User: A phenylalanine on a strand of this NUDIX domain-containing protein lies among side chains from two helices of a 64-residue minibinder. What does the site around it look like?

The target sequence is: MINEITLRVYGIVIDPIKGVLVSDEYIRGSFFTKFPGGGLEMGEGTRDCLKREFMEETGVEVEIGEHIYTTDYFQPSAFREGQQFIGIYYKVIVKDSSAFKVANNPFAFQPSDIQDPNGEAESLRWIPLTALSENSVQLPTDKIIVKKILEETLNLS

The starting binder is: SMTKEEKEVAELAEELERLEEQLKAKGQTERQAGIVRYAKKVAKAGNKKVLEQTLKFLRKELAQ

The predicted pose of the binder on its target:
Amino acid sequence: MINEITLRVYGIVIDPIKGVLVSDEYIRGSFFTKFPGGGLEMGEGTRDCLKREFMEETGVEVEIGEHIYTTDYFQPSAFREGQQFIGIYYKVIVKDSSAFKVANNPFAFQPSDIQDPNGEAESLRWIPLTALSENSVQLPTDKIIVKKILEETLNLS
Amino acid sequence: SMTKEEKEVAELAEELERLEEQLKAKGQTERQAGIVRYAKKVAKAGNKKVLEQTLKFLRKELAQ
Repeated sequence: MINEITLRVYGIVIDPIKGVLVSDEYIRGSFFTKFPGGGLEMGEGTRDCLKREFMEETGVEVEIGEHIYTTDYFQPSAFREGQQFIGIYYKVIVKDSSAFKVANNPFAFQPSDIQDPNGEAESLRWIPLTALSENSVQLPTDKIIVKKILEETLNLS
Repeated sequence: SMTKEEKEVAELAEELERLEEQLKAKGQTERQAGIVRYAKKVAKAGNKKVLEQTLKFLRKELAQ
């Protein structure tokens, strides 16, 4: 039974050479590749939320561009029983994509990053657009976003 | 001689090697390779609880 809604806001950073910015995450025993972002807090708008999350996660100040997608079907949360998920996705613009501290490999954690199996960790990575597919991510809403990214790339003519 | 926990971590590391072989036989993904690489670091560091949880995840990946 659903008794809670979580609103999460995510940002899509595209670099013509490096590809799309993703976050490899360990979340209490599971591994996901997701987009950078986080939960909406009381008293903030979705664009301010995303700016805050990027500062917290990356230390990089960003500009929030146009809205891309908001979950428009019933999606149970992958992380908590009884929770419905709504994701809100924006384009994100940065002056210098090299400002992000990224790893070269998926899930490039050190042992010190996860000392408690119930803990969480994240590591940023670029996925080249030529290597991006719906299998690059695991969550259904993120797969929708990957399809939109690839459609937009194909329409850049 | 090794402690009980060190022996248990070594046993889990051996299971990790077998899981990696099985994942490769089924066409190991880059994601799975990354998780295996991380799990090997955890085994070397001796964190049994995180290693157990990571192996549990990899067993689920293999079963799919």

Model: That residue is target F31, contacted by binder R31, I35 and Y38 from helix 2 and by T54 and F57 from helix 3. The site also includes a mostly looped stretch of the target carrying F107, F109, P111, I114 and P117. All structures and binding outcomes here are computed by a model, and none is measured. Each step makes one replacement in the binder and is compared with the best design so far.

User: What does I35->M do in helix 2?

Model: It is computed to be unfavorable, so I35 stays. Both side chains rest against target F31 and F107, so the contacts alone don't explain the loss. Branched isoleucine may fit these rings better than a flexible, unbranched chain does.

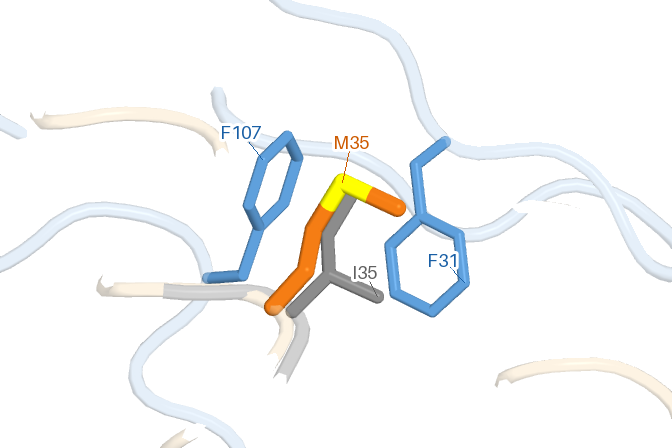
I35->M beside target F31 and F107, with the old side chain in gray, the new one in orange and target residues in blue. Dashes in these pictures mark polar contacts in a single prediction; only those that persist from model to model count as bonds in the text.

User: And K41->Q, farther along that helix?

Model: That is computed to be strongly unfavorable and is dropped. Lysine lies against target P111, whereas glutamine only grazes F109 and I114, and binder A45 loses P111 too. New contacts elsewhere, including a hydrogen bond from binder Q53 to target Y26, apparently don't compensate.

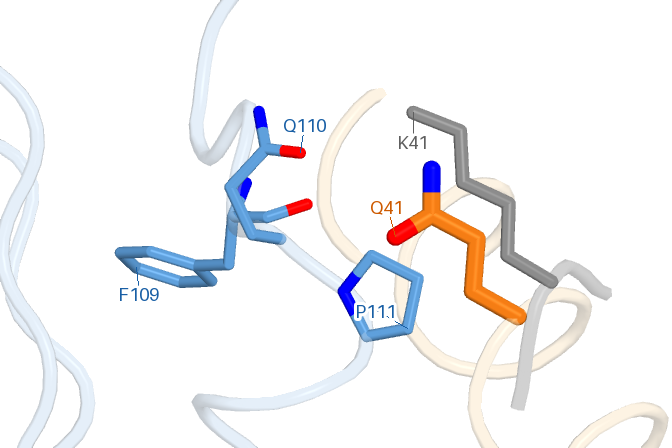
K41->Q with target F109, Q110 and P111.

User: How does V50->Y fare in helix 3?

Model: The change is computed to be highly unfavorable. Valine nestles against target I114, Q115 and P117, while the tyrosine variant cannot be placed reliably on the target. A large ring may be too much for this space, and V50 remains.

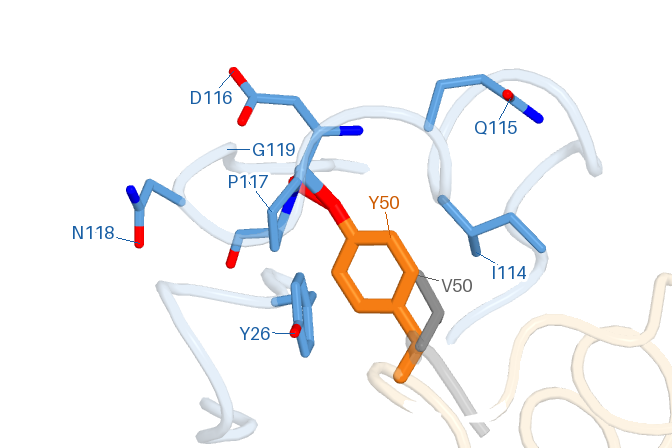
V50->Y with target Y26 and the stretch from I114 to G119.

User: What about K41->A?

Model: Alanine is computed to be very unfavorable and isn't kept. It removes most of the side chain that touches target P111, but the model settles on no trustworthy arrangement, so the cause is uncertain.

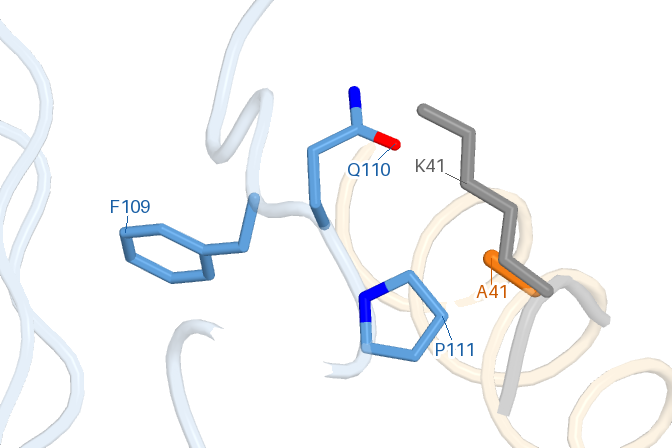
K41->A, laid onto the earlier design's pose, with target F109, Q110 and P111.

User: And K41->M?

Model: This too is computed to be unfavorable by a wide margin, leaving lysine in place. Methionine is long and nonpolar and could in principle cover target P111, yet the complex has no dependable predicted structure. Similar length is evidently not enough in this design.

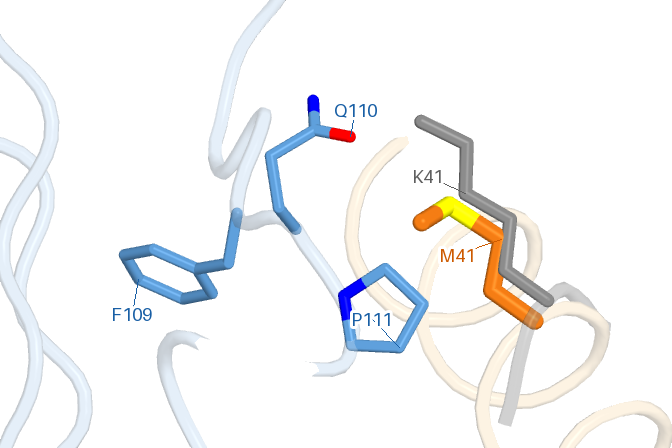
K41->M near target F109, Q110 and P111.

User: What happens with Y38->F in helix 2?

Model: It is computed to be favorable, and F38 enters the best design so far. Either ring contacts target F31, F109 and I114. Shedding a hydroxyl might suit those nonpolar neighbors, though the unchanged contacts don't establish that.

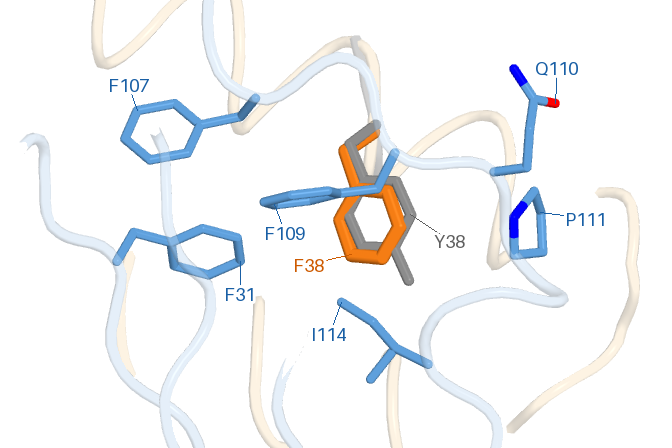
Y38->F among target F31, F107, F109, Q110, P111 and I114.

User: How about V50->T?

Model: Threonine is computed to be strongly unfavorable, so valine stays. It keeps target I114 but loses P117, and binder N47 loses its hydrogen bond to the backbone of target Q115, although new ones form with target Q138 and Y26. Since threonine is nearly valine's shape, the likely problem is a hydroxyl where a methyl belongs.

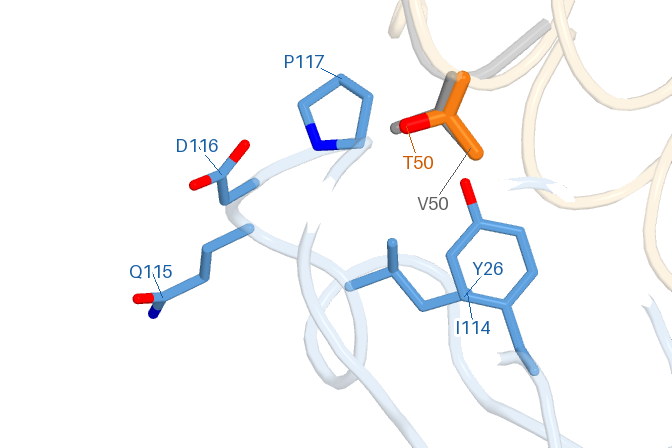
V50->T with target Y26, I114, Q115, D116 and P117.

User: What does F38->H give?

Model: A result computed to be unfavorable, so F38 is retained. The smaller, more polar ring still meets target F31 and F109 but no longer reaches I114. Whether that lost contact causes the decline is unclear.

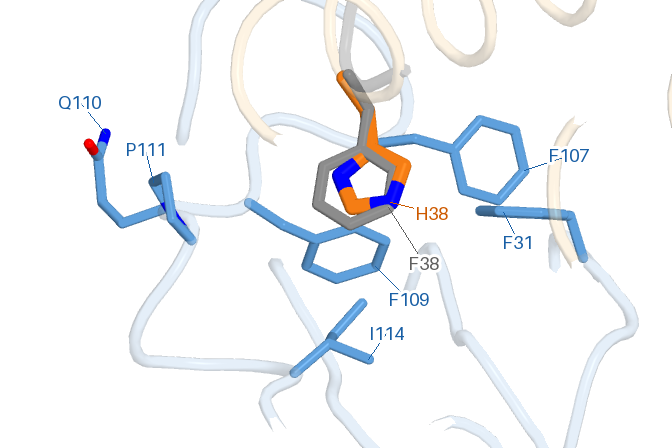
F38->H with target F31, F107, F109, Q110, P111 and I114.

User: What about R31->F in the binder's helix 2?

Model: This replacement is computed to be favorable and is carried forward alongside F38. Arginine hydrogen-bonds to the backbone of target F31 and leans on F107 and Q138. Phenylalanine gives up that bond, keeps F107 and Q138, and lies against target F31 and F32. Joining a cluster of aromatic rings is plausibly worth more than the polar bond.

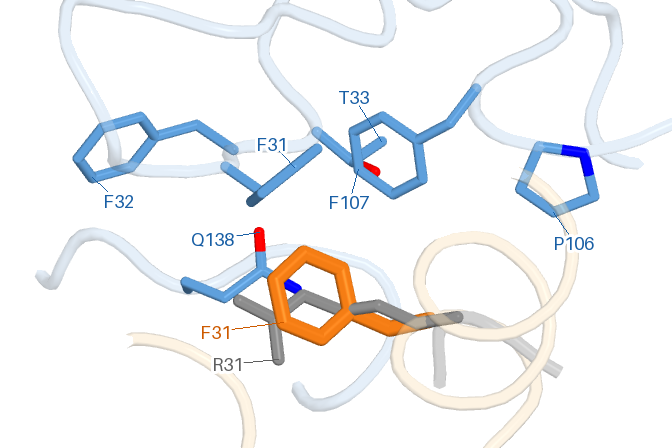
Binder R31->F with target F31, F32, T33, P106, F107 and Q138.

User: And F38->L?

Model: Leucine is computed to be about neutral, and F38 stays. It touches the same target F31, F109 and I114, so a ring doesn't seem essential. Other contacts shift and may offset each other: for example, binder E30 gains a salt bridge with target R125, while binder K49 and V50 lose target P117.

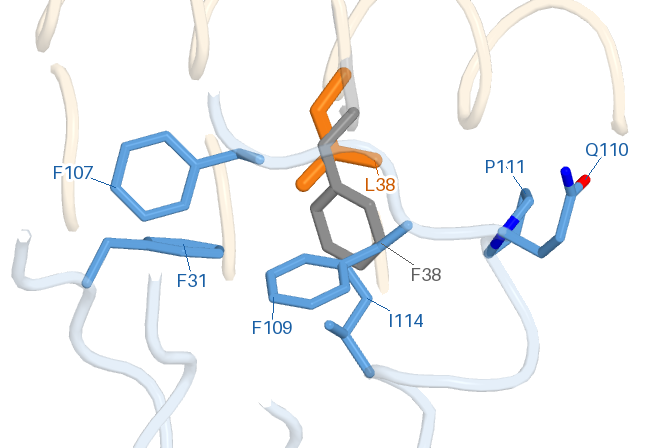
F38->L amid target F31, F107, F109, Q110, P111 and I114.

User: Does K41->R change anything?

Model: The predicted outcome is essentially unchanged, so it isn't adopted. Arginine keeps the contact with target P111 and adds hydrogen bonds to the backbone of F107 and F109. Meanwhile binder N47 loses its bond to target Q115, which may cancel any benefit.

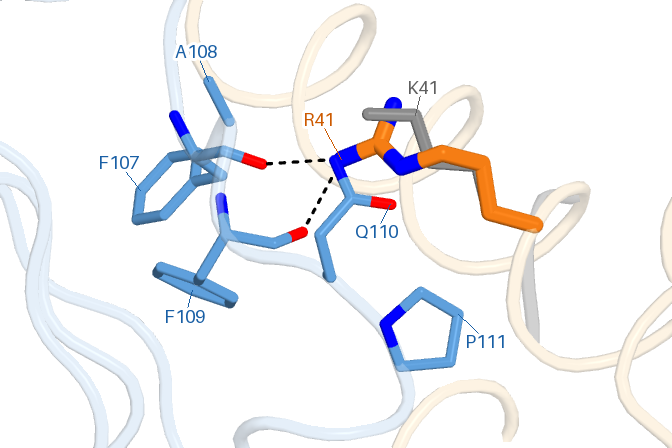
K41->R with the target stretch from F107 to P111.

User: What comes of Q53->A in helix 3?

Model: It is computed to be favorable, and A53 joins F31 and F38 in the best design so far. By this stage glutamine only brushes target Y26, G29 and P117, as does alanine, but binder V50 gains a contact with target D116. Trimming a little-used side chain may let the helix sit closer, and alanine also favors helix formation.

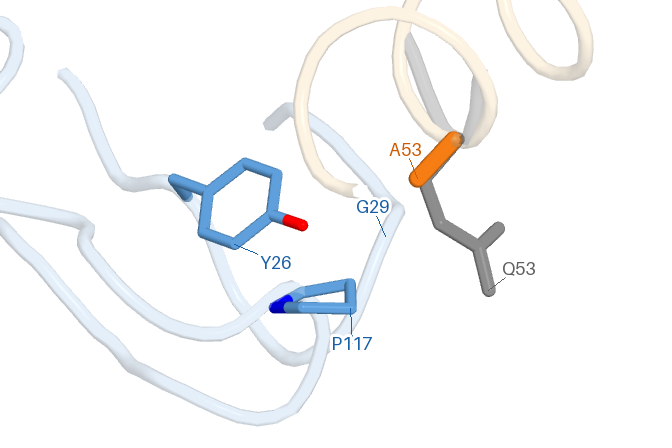
Q53->A near target Y26, G29 and P117.

User: How does F38->W compare with that design?

Model: Tryptophan is computed to be neutral and isn't taken up. The larger ring keeps target F31, F109 and I114 and extends to Q110 and P111, while binder K41 loses P111. It seems partly to take over a neighbor's contact.

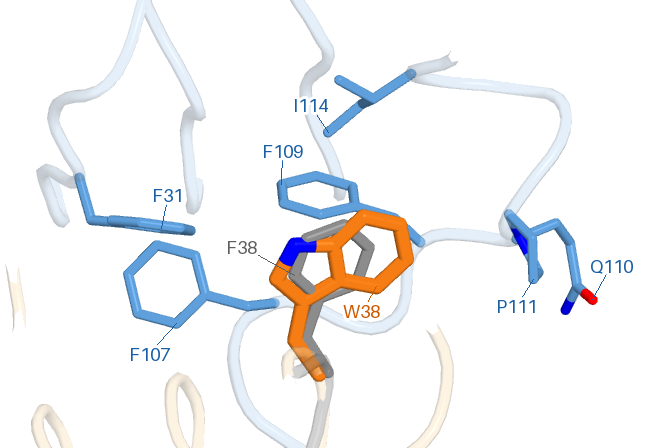
F38->W with target F31, F107, F109, Q110, P111 and I114.

User: And F38->Y, restoring the starting residue?

Model: The computed outcome hardly moves, and F38 remains. Tyrosine again meets target F31, F109 and I114. Phenylalanine's earlier advantage doesn't show now that binder positions 31 and 53 have changed, so it cannot be read as a general penalty on the hydroxyl.

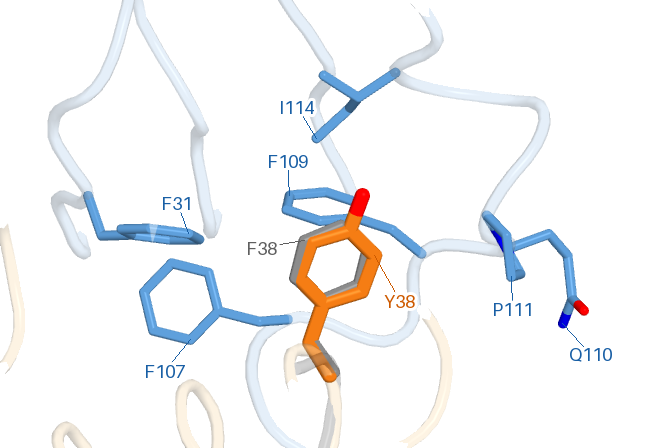
F38->Y beside target F31, F107, F109, Q110, P111 and I114.

User: What about I35->L?

Model: It is computed to be sharply unfavorable, so isoleucine stays. Leucine has the same atoms and still touches target F31 and F107. Taken with the methionine result, this suggests that shape matters here, perhaps isoleucine's branch next to the backbone, and that being nonpolar is not sufficient.

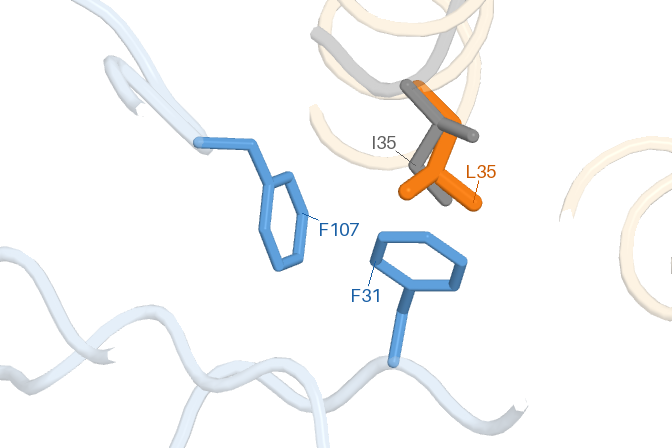
I35->L against target F31 and F107.

User: What does reversing a charge with K41->D do?

Model: Aspartate is computed to be roughly neutral, and lysine is kept. It contacts target P111 just as lysine does, so this design appears to need neither a positive charge nor a long chain there. The large earlier losses at this position all arise in the starting design, which may be less tolerant.

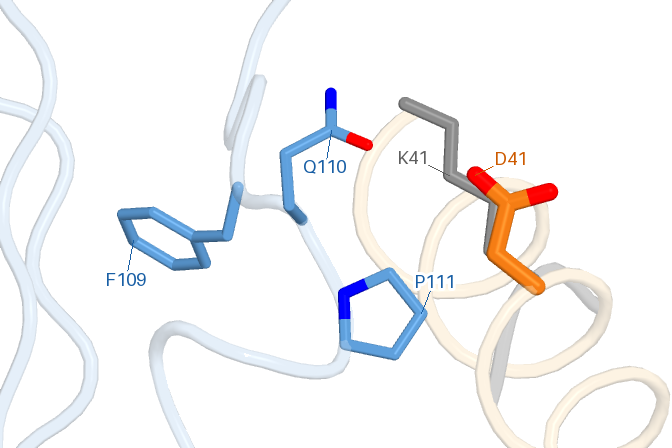
K41->D with target F109, Q110 and P111.

User: And F38->N?

Model: No real difference is predicted, and F38 carries on. Asparagine holds only target F109, losing F31 and I114, and binder K41 loses P111. The contacts don't explain this tolerance, and it argues against blaming histidine's result simply on polarity or the loss of I114.

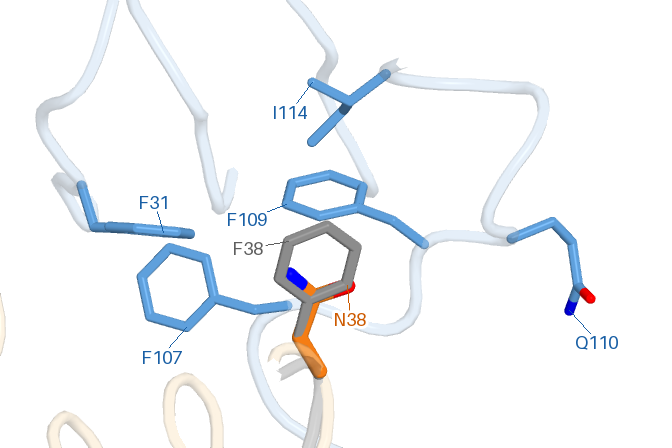
F38->N with target F31, F107, F109, Q110 and I114.

User: How does T54->L do in helix 3?

Model: It is computed to be neither favorable nor unfavorable, so T54 stays. Leucine keeps threonine's contact with target F31 and reaches Y26, while binder F38 picks up target Q110. There seems to be room for a larger side chain, but filling it brings no predicted gain.

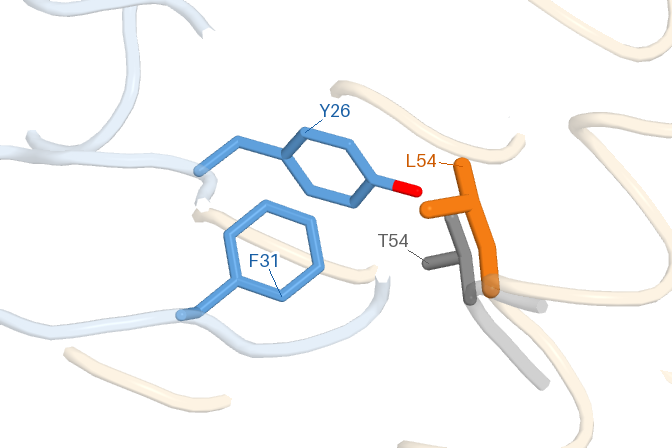
T54->L beside target Y26 and F31.

User: What about K41->L?

Model: Leucine is computed to be unfavorable and is set aside. It rests on target P111, as lysine, arginine and aspartate do, so that contact doesn't account for the difference. The position may prefer a charged group of either sign, though the variants come from different backgrounds.

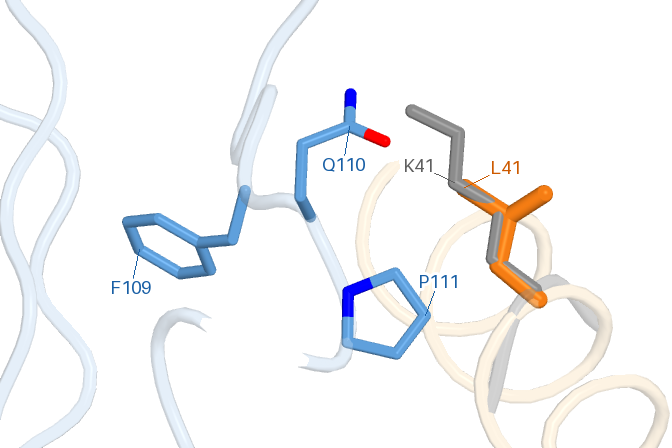
K41->L near target F109, Q110 and P111.

User: Which design comes out best overall?

Model: The one carrying R31->F + Y38->F + Q53->A. It is computed to be far more favorable than the start, and its interface is predicted with confidence.

Its sequence is: SMTKEEKEVAELAEELERLEEQLKAKGQTEFQAGIVRFAKKVAKAGNKKVLEATLKFLRKELAQ

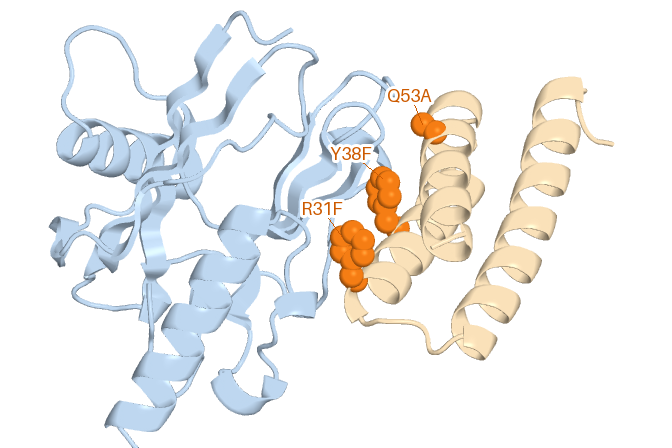
The whole final complex, with the target in pale blue, the binder in pale orange and the side chains that differ from the start as orange spheres.

User: So what does this target want from a binder?

Model: The predictions favor well-fitted nonpolar side chains at two patches. At the aromatic patch, they favor phenylalanine at binder position 31, against target F31, F32 and F107, and isoleucine at 35, where methionine and especially leucine lose ground. At the patch from target I114 to P117, they favor valine at binder position 50 over bulky tyrosine or polar threonine, with a small alanine nearby at 53.

Between the patches, phenylalanine suits binder position 38, although that position becomes quite tolerant and only histidine is predicted to do worse than the residue it replaces. At 41, beside target P111, the predictions favor keeping a charged residue and avoiding glutamine, alanine, methionine and leucine. Position 54 accepts threonine or leucine. Binder R37, A45, N47, K49 and F57 also contact the target, but they are never varied, so their preferences remain open.

Throughout, the predictions favor fit over added contacts: extra hydrogen bonds or a larger side chain do not by themselves improve modelled binding.